User: A tryptophan on one strand of this bacterial BrnT family toxin has several side chains of a nanobody gathered around it. What makes a better binder for this site?

The target is: MRKHGVDFADAATIFDDPLAVTVPDEGTEESRFVTIGSDAQARVLVVVYVWRDVRIRIISARRASRSEWRQYEG

The starting nanobody is: QVQLQESGGGLVQAGGSLRLSCKASGIIFSRYHMTWYRQAPGKERELVALILAGGSKYTVDSVKGRFTISRDNVQNTVYLEMNNLKPEDTAVYYCNALGPSPGEHYWGQGTQVTVSS

Predicted starting complex, target first:
């Protein structure tokens, strides 16, 4: 059963989006990031992940809210 | 065989600029996320900047506005443009390649950057 209805393999495709926006995750320890981007299915996702050492571990992936979608569009 | 080769380091006066390069071979470079780390003597290796396969980038606050990461998927090279260098930027700089599959990660051997006051 997938959390938030987004498979992490699909979520990882947002890392290919040249328009994606990447920021550090607020209020968290070092090495946690948020990327907002379009996946291979043209969904705008918010993906939270840890980049420690030599790997990325996706923590959560969900569809962007209406306000987040507006932020992505600019 | 996968190889990451850093170059462009050296000795520079404070306020100066350097451009680091990391050329990759033996990988499908466009699929890899690229990162610059640095390690000063007696300190832990720390993240400096990253650029995702798609081109989205992030630079840590301590070097934001001074350092810019970029990539050239034709030349299989990631760059770190370093401007307004400070003595505290003195370190060995390492590039790192992280692929889409588990176990696909590689480190370069590093290039020394020394900033004199």
């Amino acid at each position: 059963m997938r959390k938030h209805g987004v498979d992490f393999a699909d979520a990882a495709t947002i890392f290919d989006d040249p328009l994606a926006v990447t920021v550090p995750d607020e209020g968290t320890e070092e090495s946690r990031f948020v990327t907002i981007g379009s996946d291979a299915q043209a969904r705008v996702l918010v993906v939270v992940y840890v980049w420690r050492d030599v790997r990325i571990r996706i923590i959560s992936a969900r569809r962007a809210s209406r306000s987040e979608w507006r932020q992505y569009e600019g | 065989q996968v190889q990451l080769q850093e170059s462009g380091g050296g000795l520079v006066q404070a306020g100066g600029s350097l451009r680091l390069s990391c050329k990759a071979s033996g990988i499908i470079f466009s699929r890899y996320h690229m990162t610059w780390y640095r390690q000063a003597p007696g300190k832990e290796r720390e993240l400096v900047a990253l650029i995702l396969a798609g081109g989205s980038k992030y630079t840590v606050d301590s070097v934001k506005g001074r350092f810019t990461i970029s990539r050239d998927n034709v030349q299989n090279t990631v760059y770190l443009e370093m401007n307004n260098l400070k003595p505290e930027d003195t370190a060995v700089y390492y590039c790192n390649a992280l692929g889409p599959s588990p176990g696909e990660h590689y480190w370069g051997q590093g290039t020394q950057v020394t900033v004199s006051s």

Advisor: Every structure and binding outcome here is a prediction from modeling, not a measurement. That tryptophan is target W51, near target F15, F33 and I56. Numbering runs sequentially along each chain, not by an antibody scheme. All changes are in the nanobody, and each variant is compared with the parent sequence, the best design so far.

User: In CDR2, L52 rests against target F15 and W51, and Y58 against target P24 and F33. What does L52F/Y58K do?

Advisor: Predicted affinity decreases sharply, and no reliable binding pose emerges. Lysine may be a poor substitute for a ring on that nonpolar surface, though the two changes aren't separated.

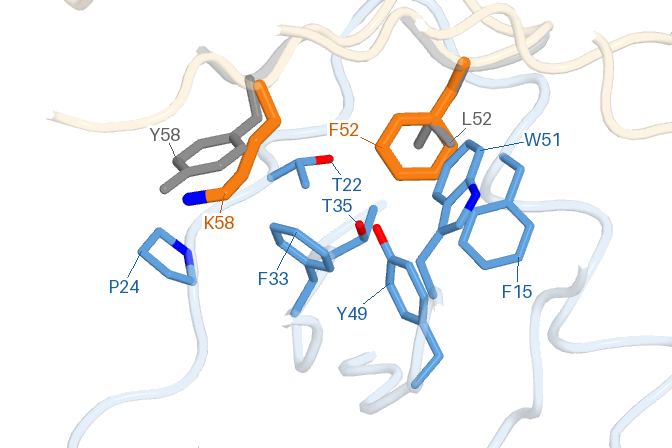
L52F/Y58K is overlaid on the parent's pose near target F15, F33 and W51, with old side chains gray, new ones orange and target residues blue. Only one of the repeated predictions is pictured each time, with dashes for its possible hydrogen bonds; the text counts only contacts that most of the models share.

User: What about L52F/G99R? G99, in CDR3, has no lasting contact.

Advisor: This pair is expected to help, and becomes the parent sequence. F52 packs against target T22, F33, Y49 and W51, while R99 forms a salt bridge with target D16. Either could outweigh the hydrogen bonds that CDR2 loses. Since F52 is acceptable here, Y58K looks like the earlier problem.

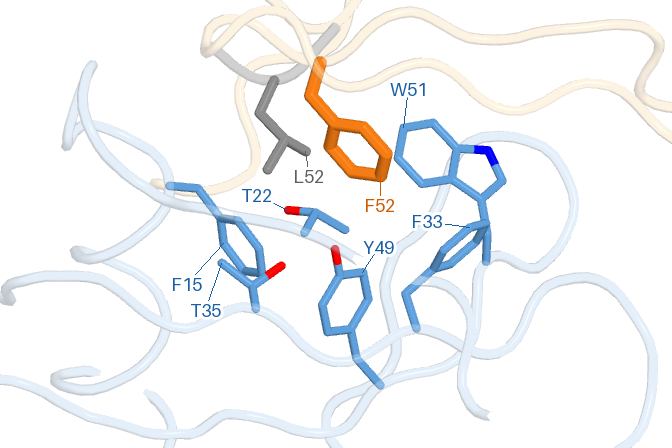
L52F is shown among target T22, F33, Y49 and W51.

User: Y58 now hydrogen-bonds to target E30 and lies against F33, while L98 touches target W51, V54 and I56. How does Y58E/L98Q fare?

Advisor: It is expected to hurt badly, and the model cannot place the nanobody with confidence. Both changes put polar groups against nonpolar surface, and E58 might also repel target E30.

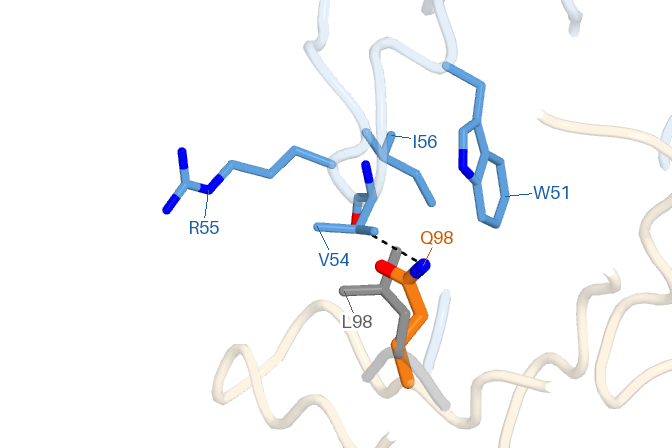
L98Q is shown beside target W51, V54, R55 and I56.

User: And F52Y/G54H? F52 sits among target T22, F33, Y49 and W51, and G54 only grazes target P18.

Advisor: Predicted affinity decreases. Y52 hydrogen-bonds to target Y49 and W51, and H54 reaches target P18, A20 and T22. However, nanobody Y37 loses its hydrogen bond to target W51, and S56 its bond to the target T22 backbone. The new contacts may come at the expense of better ones.

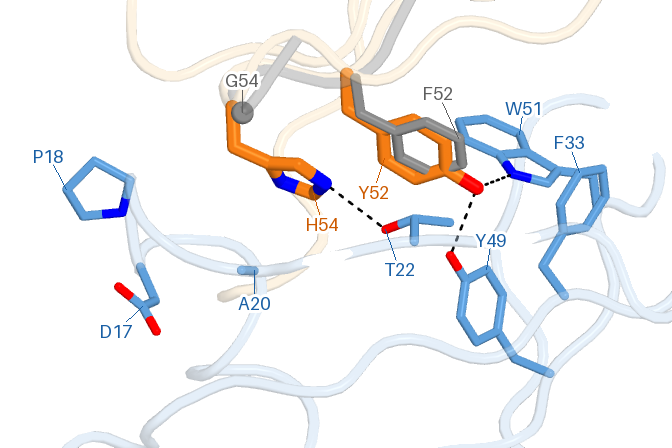
F52Y/G54H is shown with target P18, A20, T22, Y49 and W51.

User: S56 packs against target T22 and bonds to its backbone, P102 has no stable contact, and H105 touches target V54. What comes of S56D/P102L/H105N?

Advisor: Predicted affinity increases, so all three carry forward. D56 and N105 keep the old contacts, and L102 makes no lasting one. Nanobody S101 trades packing on target A12 for a hydrogen bond to D16. That may contribute, but the contacts don't identify which change matters.

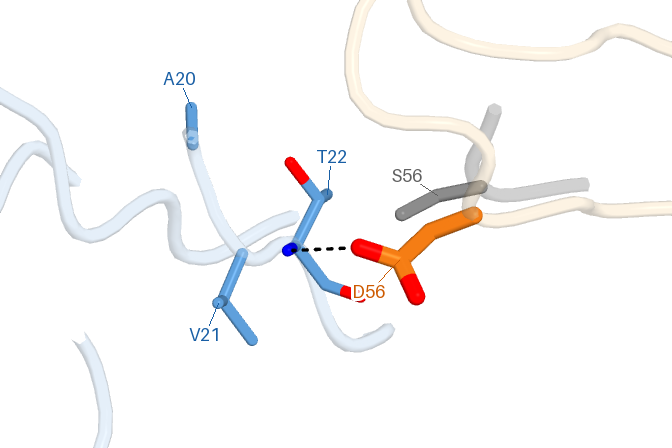
S56D is shown next to target A20, V21 and T22.

User: With D56 bonded to the target T22 backbone and N105 against target V54, what does D56Y/N105S do?

Advisor: It is expected to hurt. Y56 spreads across target T22, V23, P24 and F33 but lacks the backbone bond, and S105 hardly reaches target V54. Extra packing apparently fails to repay those losses.

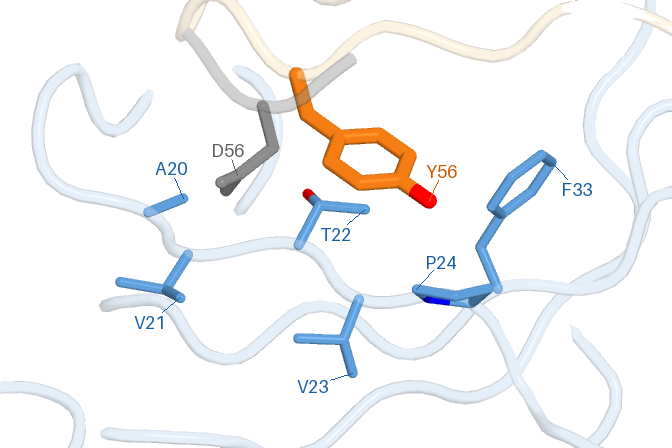
D56Y is shown with target T22, V23, P24 and F33.

User: A53 only brushes target F15 and P18, and L98 packs against target W51, V54 and I56. What about A53V/L98Y?

Advisor: Predicted affinity increases greatly, making this the parent sequence. V53 settles against target P18. Y98 lies against target W51, R55 and I56 and hydrogen-bonds to the I56 backbone, while nanobody N105 now bonds to the target V54 backbone. Tyrosine plausibly suits a spot offering both nonpolar surface and an available backbone group, though valine may share the credit.

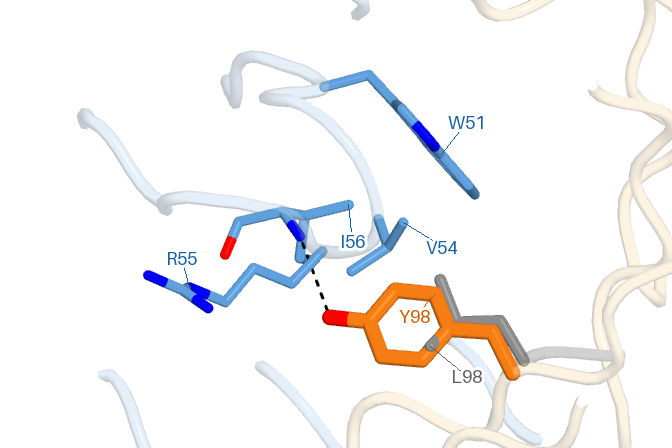
L98Y is shown against target W51, V54, R55 and I56.

User: Neither I28 nor K57 keeps a contact with the target. Does I28T/K57T matter?

Advisor: Predicted affinity is essentially unchanged, and the parent sequence stays. Neither threonine engages the target, which probably explains the indifference.

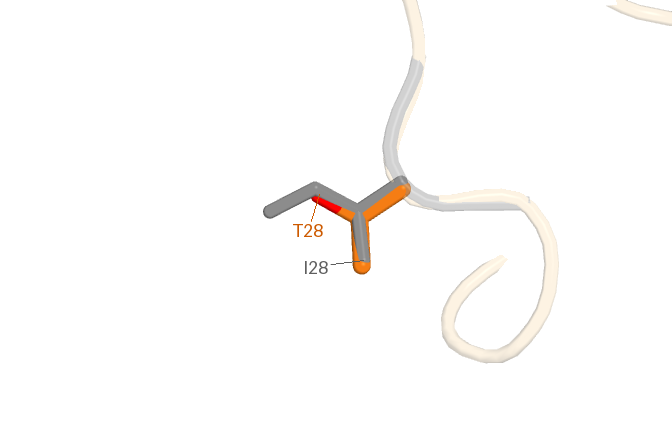
I28T is shown with no target residue close enough to draw.

User: G54 skims target D17, P18 and A20, Y58 rests on target F33, and N105 bonds to the target V54 backbone. What happens with G54N/Y58K/N105S?

Advisor: A large decrease in affinity is predicted. N54 gains a bond to the target A20 backbone and K58 still touches target F33, but S105 loses its hold and nanobody H33 leaves target W51. Each of these positions has changed in a weaker variant before, so the cost may be shared.

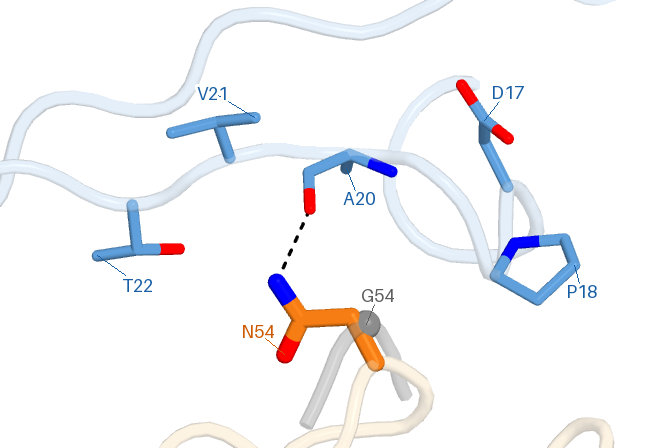
G54N is shown beside target D17, P18 and A20.

User: How about I28T/R31K? I28 sits off the interface, and R31 hydrogen-bonds to the backbone of target D16.

Advisor: It is expected neither to help nor to hurt. K31 makes the same bond and T28 stays out of contact, so lysine seems an adequate stand-in for arginine here.

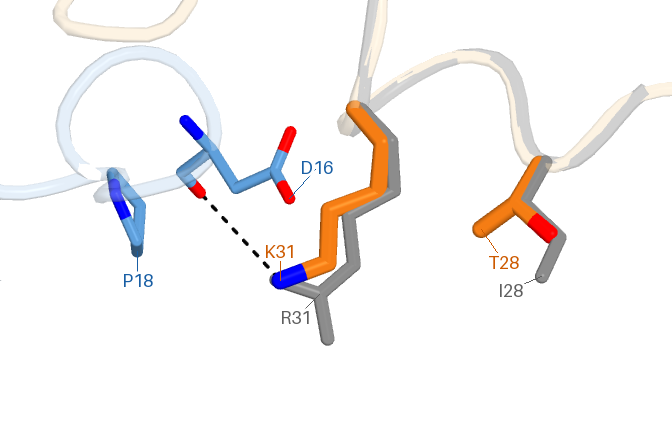
I28T/R31K is shown with target D16 and P18.

User: L50 touches target W51, F52 touches target T22, F33 and Y49, and Y58 touches target F33. What does L50E/F52R/Y58S do?

Advisor: Predicted affinity decreases steeply, with no dependable pose. Two charges and a small polar group replace the side chains covering the target's aromatic patch, probably removing much of the hydrophobic packing.

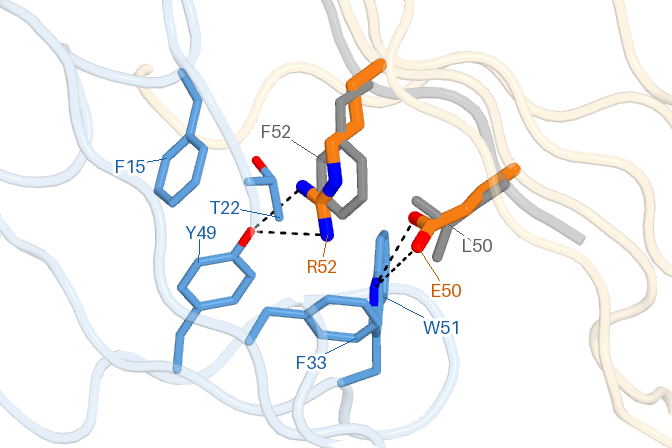
L50E and F52R are shown near target F33, Y49 and W51.

User: Nanobody T35 just reaches target W51, G54 skims the loop around target P18, and P100 packs against target F15 and I56. And T35W/G54I/P100W?

Advisor: That is expected to hurt severely, and no convincing complex is modeled. Three bulkier side chains may overcrowd the interface, and replacing glycine and proline could also reshape the loops.

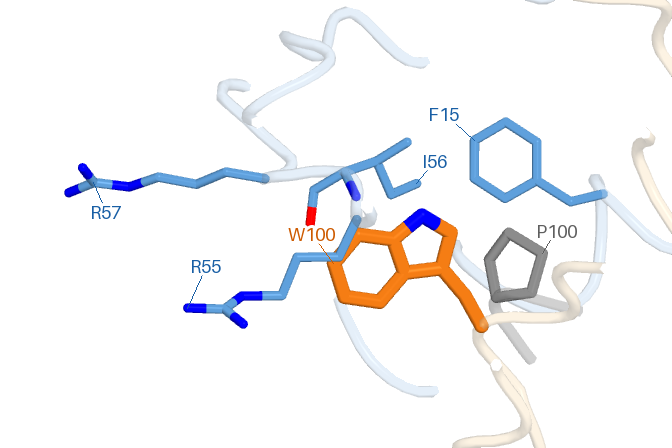
P100W is overlaid on the parent's pose near target F15, R55, I56 and R57.

User: What about G54V/R99K, given G54's faint contact with that loop and R99's salt bridge to target D16?

Advisor: Predicted affinity decreases substantially, although K99 keeps the salt bridge and V54 of the nanobody packs against target P18 and L19. CDR2 may need glycine's small size or backbone freedom, but a cost from the lysine cannot be excluded.

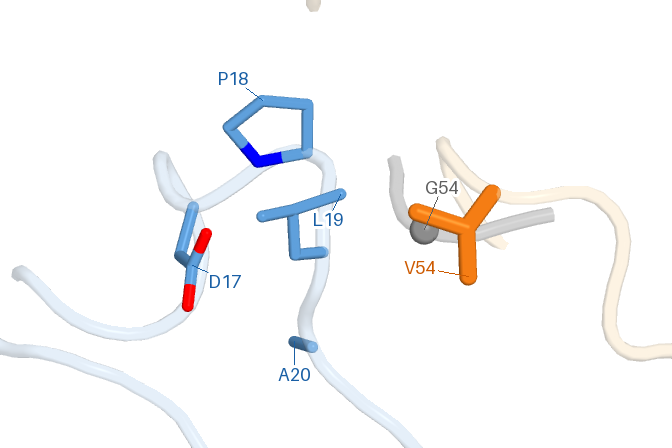
G54V is shown with target D17, P18, L19 and A20.

User: F52 lies against target T22, F33 and Y49, and D56 bonds to the target T22 backbone. How does F52R/D56L fare?

Advisor: It is expected to hurt a great deal, leaving no trustworthy pose. Arginine would bring a charge into an aromatic patch, and leucine's side chain cannot hydrogen-bond, so both are plausible causes.

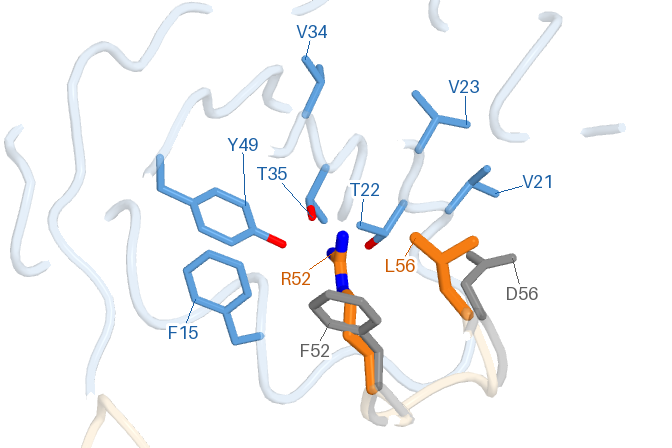
F52R/D56L is overlaid on the parent's pose near target F15, T22 and Y49.

User: S101 touches target T13 and hydrogen-bonds to D16, while G54 sits lightly by target P18. What comes of G54K/S101G?

Advisor: Here predicted affinity decreases markedly. K54 reaches target L19 and V21, but G101 loses the bond to target D16. Nanobody H33 also leaves target F15 and W51, and F52 leaves target Y49, suggesting that a new contact at the rim disturbs the center.

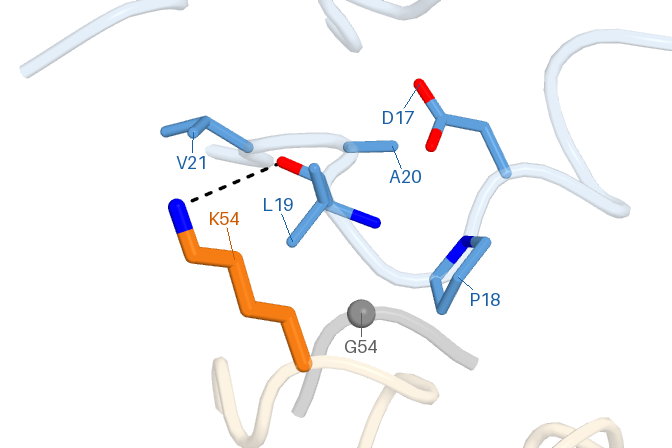
G54K is shown beside target P18, L19, A20 and V21.

User: And R31K/Y58F, with R31 bonded to the target D16 backbone and Y58 on target F33?

Advisor: Predicted affinity holds about level, so the parent sequence is kept. F58 still packs against target F33, and this time K31 only brushes target D16. The ring at 58 seems to matter more than its hydroxyl, and the bond from 31 looks dispensable.

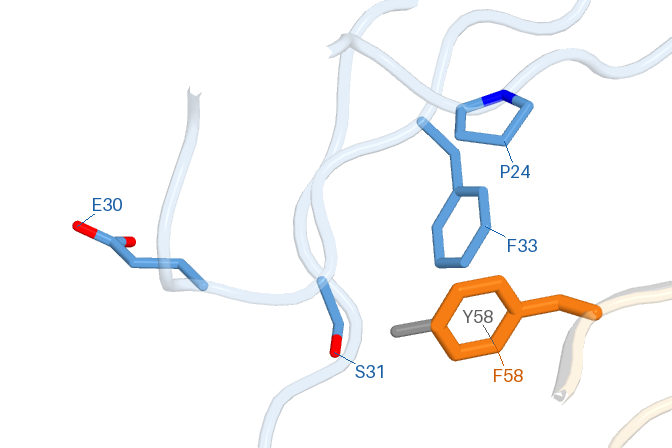
Y58F is shown with target P24, E30, S31 and F33.

User: D56 bonds to the target T22 backbone, and Y98 packs against target W51, R55 and I56, bonding to the I56 backbone. What does D56Q/Y98S do?

Advisor: The pair is expected to hurt. Q56 touches target T22 without the bond, S98 retains only target W51, and N105 loses its bond to target V54. Nanobody H33 and Y37 gain bonds to the target backbone, but these apparently don't compensate.

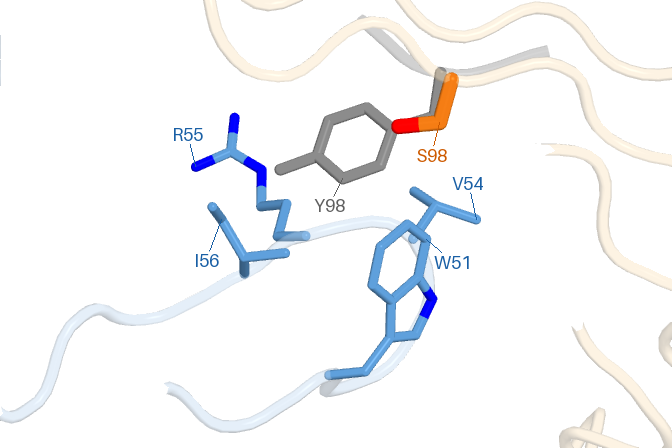
Y98S is shown near target W51, V54, R55 and I56.

User: Which design comes out best overall?

Advisor: The one carrying L52F/A53V/S56D/L98Y/G99R/P102L/H105N. Its predicted affinity is far above the starting nanobody's, and its interface is modeled with confidence.

Its sequence is: QVQLQESGGGLVQAGGSLRLSCKASGIIFSRYHMTWYRQAPGKERELVALIFVGGDKYTVDSVKGRFTISRDNVQNTVYLEMNNLKPEDTAVYYCNAYRPSLGENYWGQGTQVTVSS

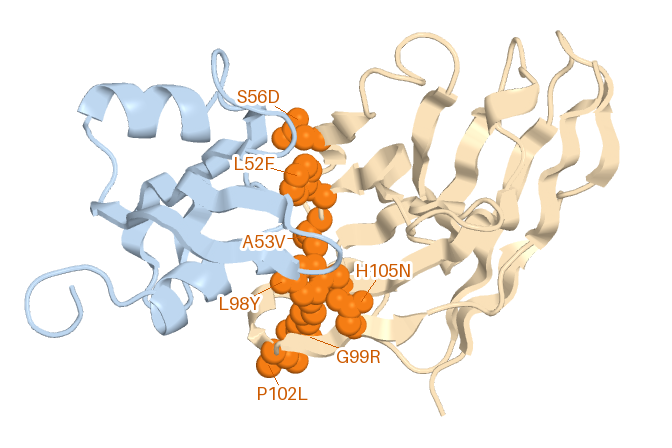
The final complex shows the target in pale blue, the nanobody in pale orange and the side chains that differ from the start as orange spheres.

User: So what does this target want from a binder?

Advisor: The predictions favor aromatic and nonpolar cover over the target's strands. That means phenylalanine at nanobody position 52 against target T22, F33 and Y49, an aromatic ring at 58 on target F33, and tyrosine at 98 against target W51, R55 and I56. Nanobody H33, Y37 and L50 also surround target W51, while V53 meets target P18 and P100 meets target F15.

Around that core, they favor polar anchors: nanobody R99 and S101 on target D16, a short hydrogen-bonding side chain such as aspartate at 56 for the target T22 backbone, and N105 for the target V54 backbone. Nanobody positions 28, 31 and 57 tolerate the substitutions tried.

Because changes come in groups, individual effects remain inferences. Still, the predictions favor keeping glycine at nanobody position 54, since every variant replacing it fares worse, even with added contacts. They also favor avoiding charged or small polar side chains at 50, 52, 58 and 98, and added bulk at 35 and 100.